User: The target is a response regulator transcription factor from Bacillota, possibly a single domain of it.

Target sequence: MKILMIEDDSTIAFAVKTYLNKHNIETIIYNNLSQTENLNFNDFDLILLDANLPDGSGFNFLNCLREFSNLPVIMLTV

Starting nanobody, numbered sequentially: QVQLVETGGGLVQPGGSLRLSCTASGFTVSSHWMTWYRQAPGKQRELVAVINANNGRTNYTDSVRGRFTISRDNTKNMVYLQMNSLKPEDTAVYYCNVGYSNSWGQGTQVTVSS

Every structure and binding outcome here comes from computation rather than measurement.

Tell me what N52D with Y100V does to affinity for the target.

Model: It sharply lowers predicted affinity. In the starting reference, the binder's CDR2 residue N52 rests on target F68. Its CDR3 residue Y100 lies against target L33, S34, E37, D55 and F61, with a backbone hydrogen bond to S57. The variant has no reliable pose. Losing the ring or adding charge beside F68 could each be responsible.

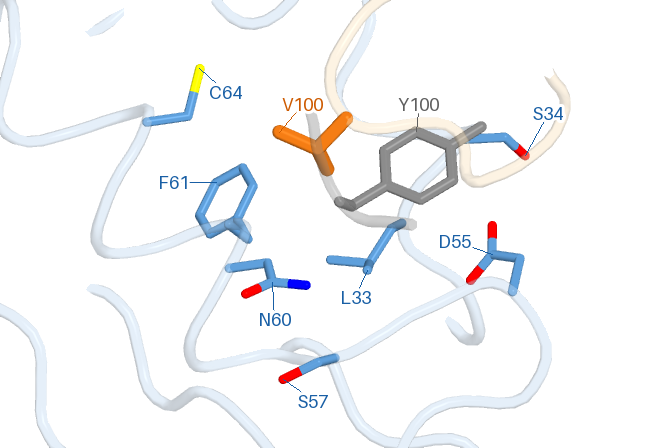
Y100V near target L33, S34, D55 and F61, with the old side chain gray, the new one orange and target residues blue. The close-ups each come from a single predicted structure, whose polar contacts are dashed; only those that persist from model to model count as bonds in the text.

User: Will N54Y with V98I let the binder engage the target more strongly?

Model: Yes, more strongly in the prediction, and this becomes the reference. CDR2's N54 hydrogen-bonds to target N38, whereas Y54 only grazes it. In CDR3, valine and isoleucine at 98 both just brush target E37. These contacts don't explain the gain.

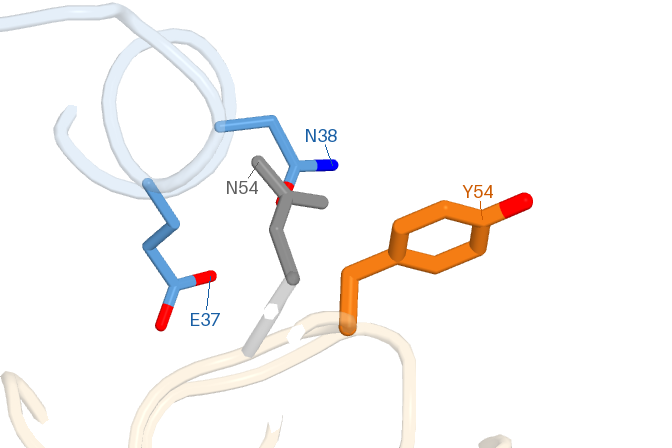
N54Y beside target E37 and N38.

User: Is the R57Y, I98V variant predicted to improve on the reference?

Model: No, it is a step backward. The binder's R57, in CDR2, lies against target F68, which tyrosine hardly reaches, and V98 loses the light touch on target E37. Binder Y54 settles against N38, but apparently this does not compensate.

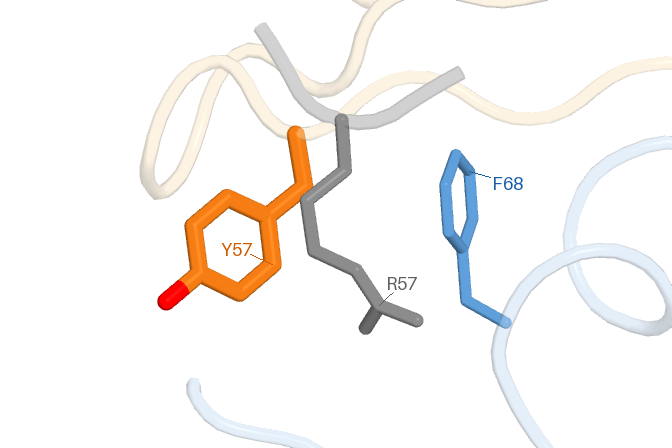
R57Y beside target F68.

User: Tell me whether V50L with Y100T affects how the binder binds.

Model: It seems to: predicted binding weakens greatly, with no dependable pose. CDR2's V50 fits against target C64, E67 and F68, where leucine may be too long. Threonine at 100 probably cannot cover the surface that tyrosine does.

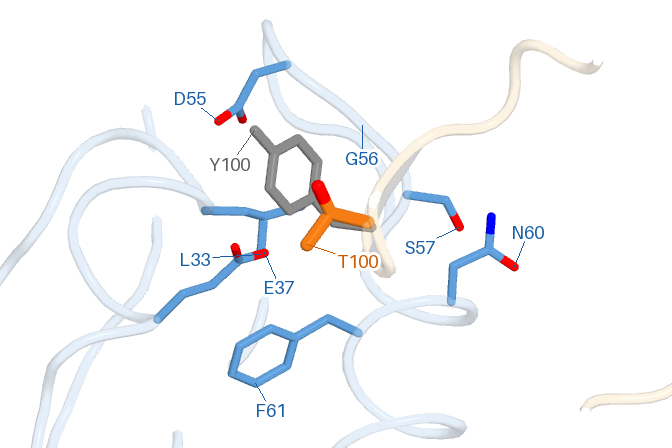
Y100T among target L33, E37, D55 and F61.

User: What do R57K and S101L do to affinity?

Model: They lower it in the model. Lysine lies against target F68 as arginine does, and CDR3 position 101 keeps its backbone hydrogen bond to target N60. Binder Y54 even gains contact with N38, so the contacts leave the loss unexplained.

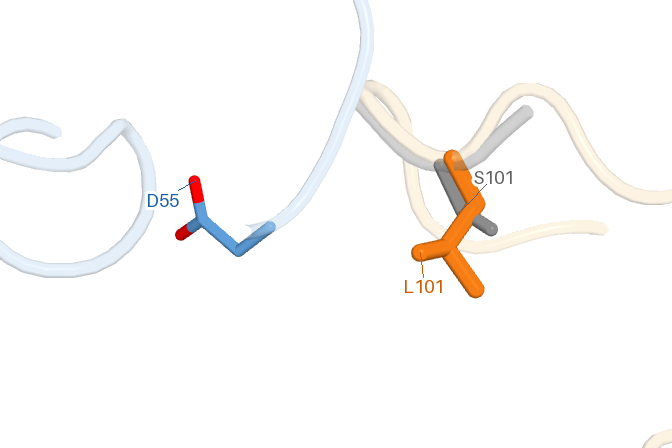
S101L near target D55.

User: Will Y54S with N102Q make the binder engage more strongly?

Model: No, about as strongly by prediction, so the reference stays. Serine skims target N38 just as tyrosine does. CDR3's N102 sits against target G56, while the longer glutamine lightly touches G56, S57 and N60. The ring at 54 may be dispensable, unless the two mutations offset each other.

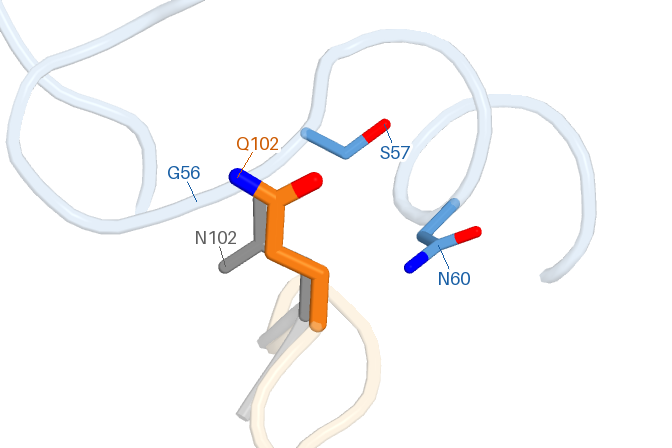
N102Q beside target G56, S57 and N60.

User: Is N52D with N102M a predicted improvement?

Model: No, a large step backward. The reference has N52 on target F68 and N102 on target G56, but the variant finds no convincing placement. Both variants carrying N52D fare this way, which suggests that a carboxylate is unwelcome beside F68, though it never appears alone.

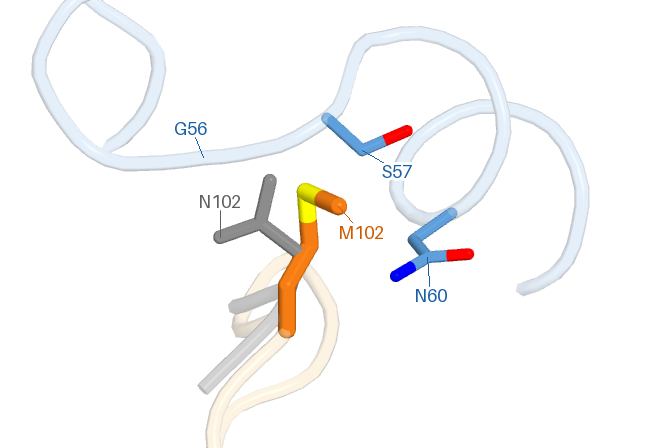
N102M near target G56, S57 and N60.

User: Does Y100L with S101T affect binding?

Model: It seems to: modelled binding is far weaker, and the pose becomes uncertain. These neighbors normally make backbone hydrogen bonds to target S57 and N60. Leucine is hydrophobic but lacks tyrosine's flat ring and hydroxyl, and threonine's branch might strain the loop.

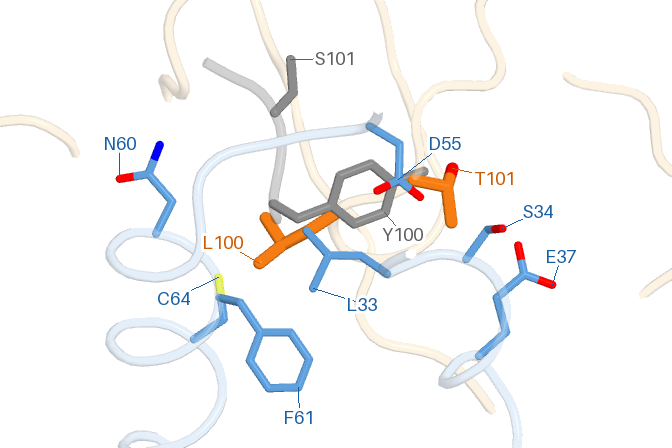
Y100L and S101T near target L33, E37, D55, N60 and F61.

User: Tell me what A53L with S101Y does to affinity.

Model: It lowers predicted affinity substantially. CDR2's A53 brushes target E37 and N38, while leucine makes no lasting contact. Y101 loses the backbone bond to target N60 and only skims D55, G56 and N60. Binder Y100 gains a hydrogen bond to target E37, but binder H32 stops packing against that residue. The added bulk may shift the loops.

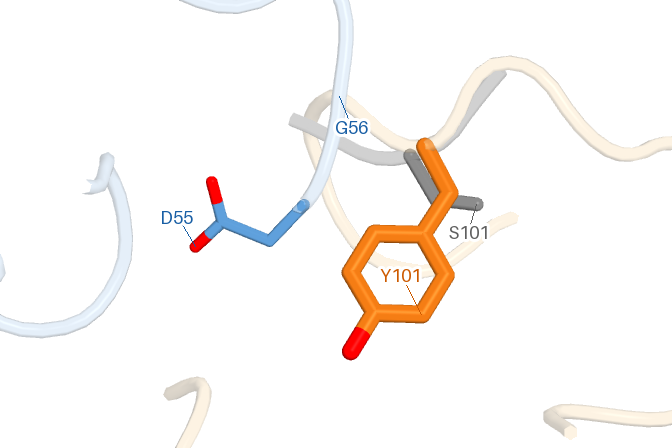
S101Y beside target D55 and G56.

User: Will W33R with R57K give stronger engagement?

Model: No, much weaker engagement is expected, and no pose is trustworthy. CDR1's W33 covers target E37, F41, F61, C64 and L65 and hydrogen-bonds with E37. A charged arginine is a poor match for this largely hydrophobic patch. It is the likelier culprit, since R57K preserves both a pose and its F68 contact when paired with S101L.

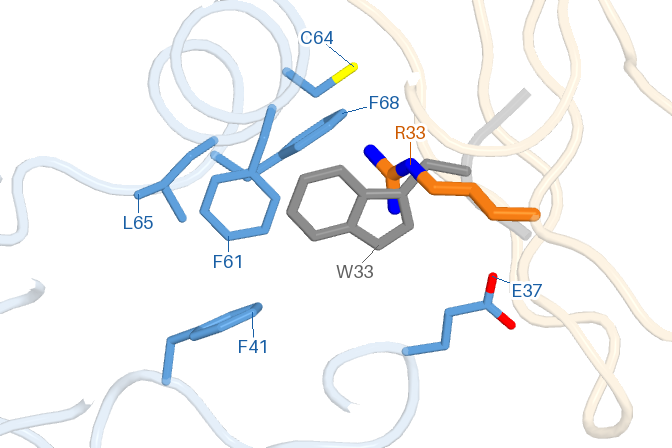
W33R among target E37, F41, F61, C64 and L65.

User: Is the I98R, G99Y variant predicted to beat the reference?

Model: No, it falls far behind, with no settled pose. The binder's I98 grazes target E37, and G99 passes close to target N60, F61 and C64. There may be no room for large side chains at this point in CDR3.

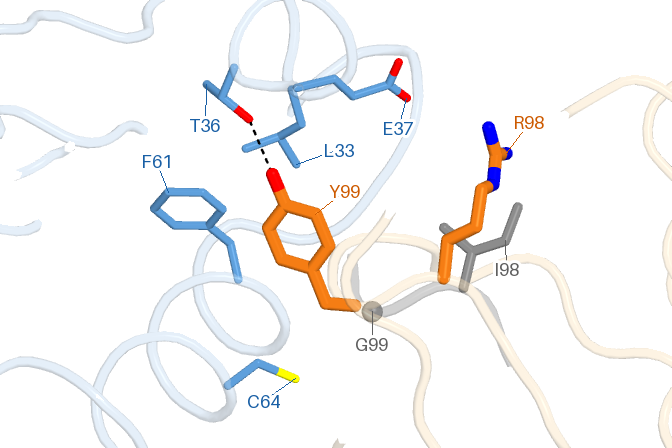
I98R and G99Y near target L33, E37, F61 and C64.

User: Tell me whether Y54F with S101T affects binding.

Model: It seems to: predicted binding weakens markedly. Where tyrosine only grazes target N38, phenylalanine lies against N38, L39 and N40. T101 keeps the backbone bond to target N60, and binder Y100 gains a hydrogen bond to target E37. The contacts therefore don't account for the drop, although S101T is shared with another poor variant.

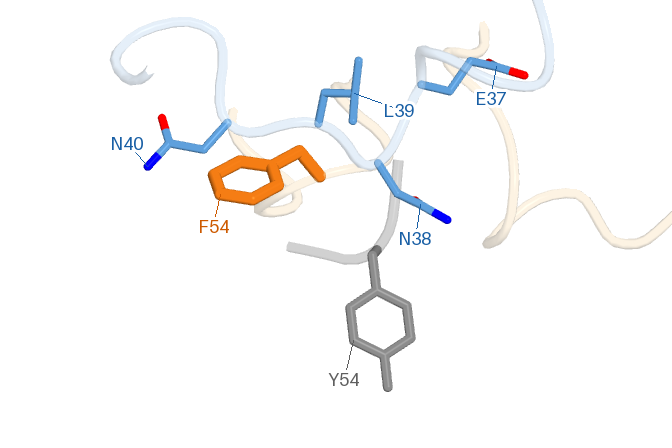
Y54F near target E37, N38, L39 and N40, with the old binder laid onto the new pose.

User: What do V50S and T58N do to affinity?

Model: They cut predicted affinity steeply, leaving no credible pose. Serine removes the nonpolar bulk that V50 presents to target C64, E67 and F68. CDR2's T58 hardly touches target F68, so position 50 is the more plausible cause.

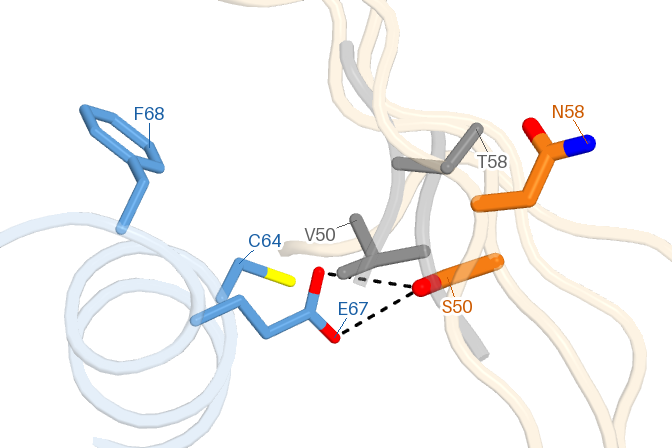
V50S and T58N near target C64, E67 and F68.

User: Will N52H with T58A let the binder engage more strongly?

Model: Yes, the model has it engaging more strongly, and it becomes the reference. H52 takes over asparagine's contact with target F68, while A58 has no steady contact. Binder W33 now reaches F68 as R57 leaves it, and Y54 rests on target N38. Histidine's ring may suit the aromatic F68, but neither mutation can be credited alone.

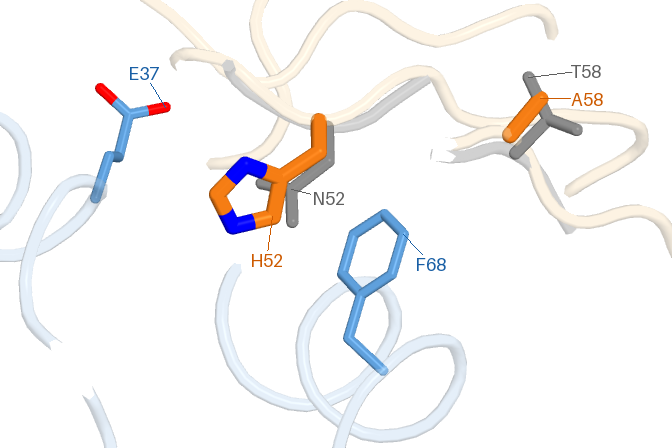
N52H and T58A near target E37 and F68.

User: Is H32Y with H52K predicted to be an improvement?

Model: No, a step backward. CDR1's H32 hydrogen-bonds to target E37, whereas tyrosine only leans on it. K52 still contacts target F68, and binder A53 and N59 gain contacts with E37 and F68 respectively. However, binder W33 loses target F61 and L65. That loss and the missing hydrogen bond probably outweigh the gains.

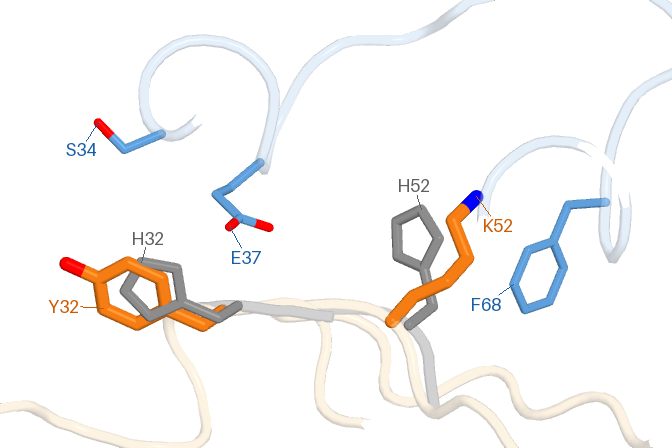
H32Y and H52K near target S34, E37 and F68.

User: Does G99H with Y100I affect binding?

Model: It seems to: computed binding is much weaker, with no reliable pose. Histidine adds bulk where glycine skirts target N60, F61 and C64. Isoleucine removes the ring that spans target L33, S34, E37, D55 and F61. Both echo earlier mutations at these positions.

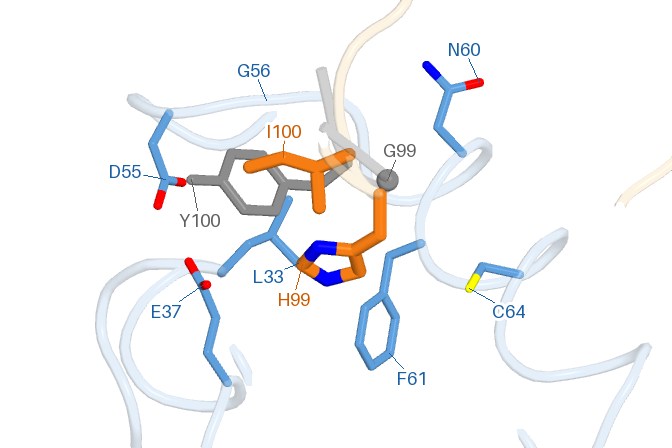
G99H and Y100I among target L33, E37, D55, N60 and F61.

User: Which design is best overall, and what does this target want from a binder?

Model: The best carries N52H, N54Y, T58A and V98I. It is predicted to bind far better than the start, with a confidently modelled interface.

Final sequence: QVQLVETGGGLVQPGGSLRLSCTASGFTVSSHWMTWYRQAPGKQRELVAVIHAYNGRANYTDSVRGRFTISRDNTKNMVYLQMNSLKPEDTAVYYCNIGYSNSWGQGTQVTVSS

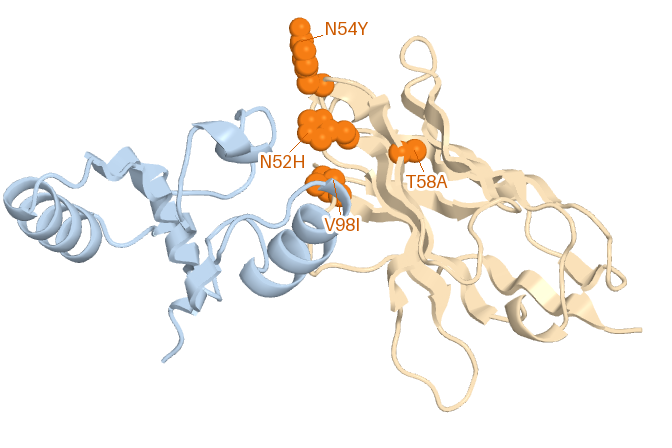
The final complex, with the target pale blue, the binder pale orange and the side chains that differ from the start as orange spheres.

The predictions favor two aromatic anchors on the binder: W33 on the hydrophobic patch of target F41, F61, C64, L65 and F68, and Y100 across target L33, S34, E37, D55 and F61. Beside target F68, they favor a compact valine at binder position 50 and histidine at 52.

The favored polar contacts are hydrogen bonds from binder H32 and W33 to target E37, framework Y37 to target N63, and binder N59 to target E67. The backbone at binder positions 100 and 101 also bonds to target S57 and N60, and small G99 and S101 appear to suit that loop. Positions 54 and 102 seem more tolerant.

The predictions disfavor variants with arginine at 33, aspartate at 52, leucine or serine at 50, larger residues at 99 or 101, or a nonaromatic residue at 100. Because every step pairs two mutations, these preferences for individual positions remain inferences.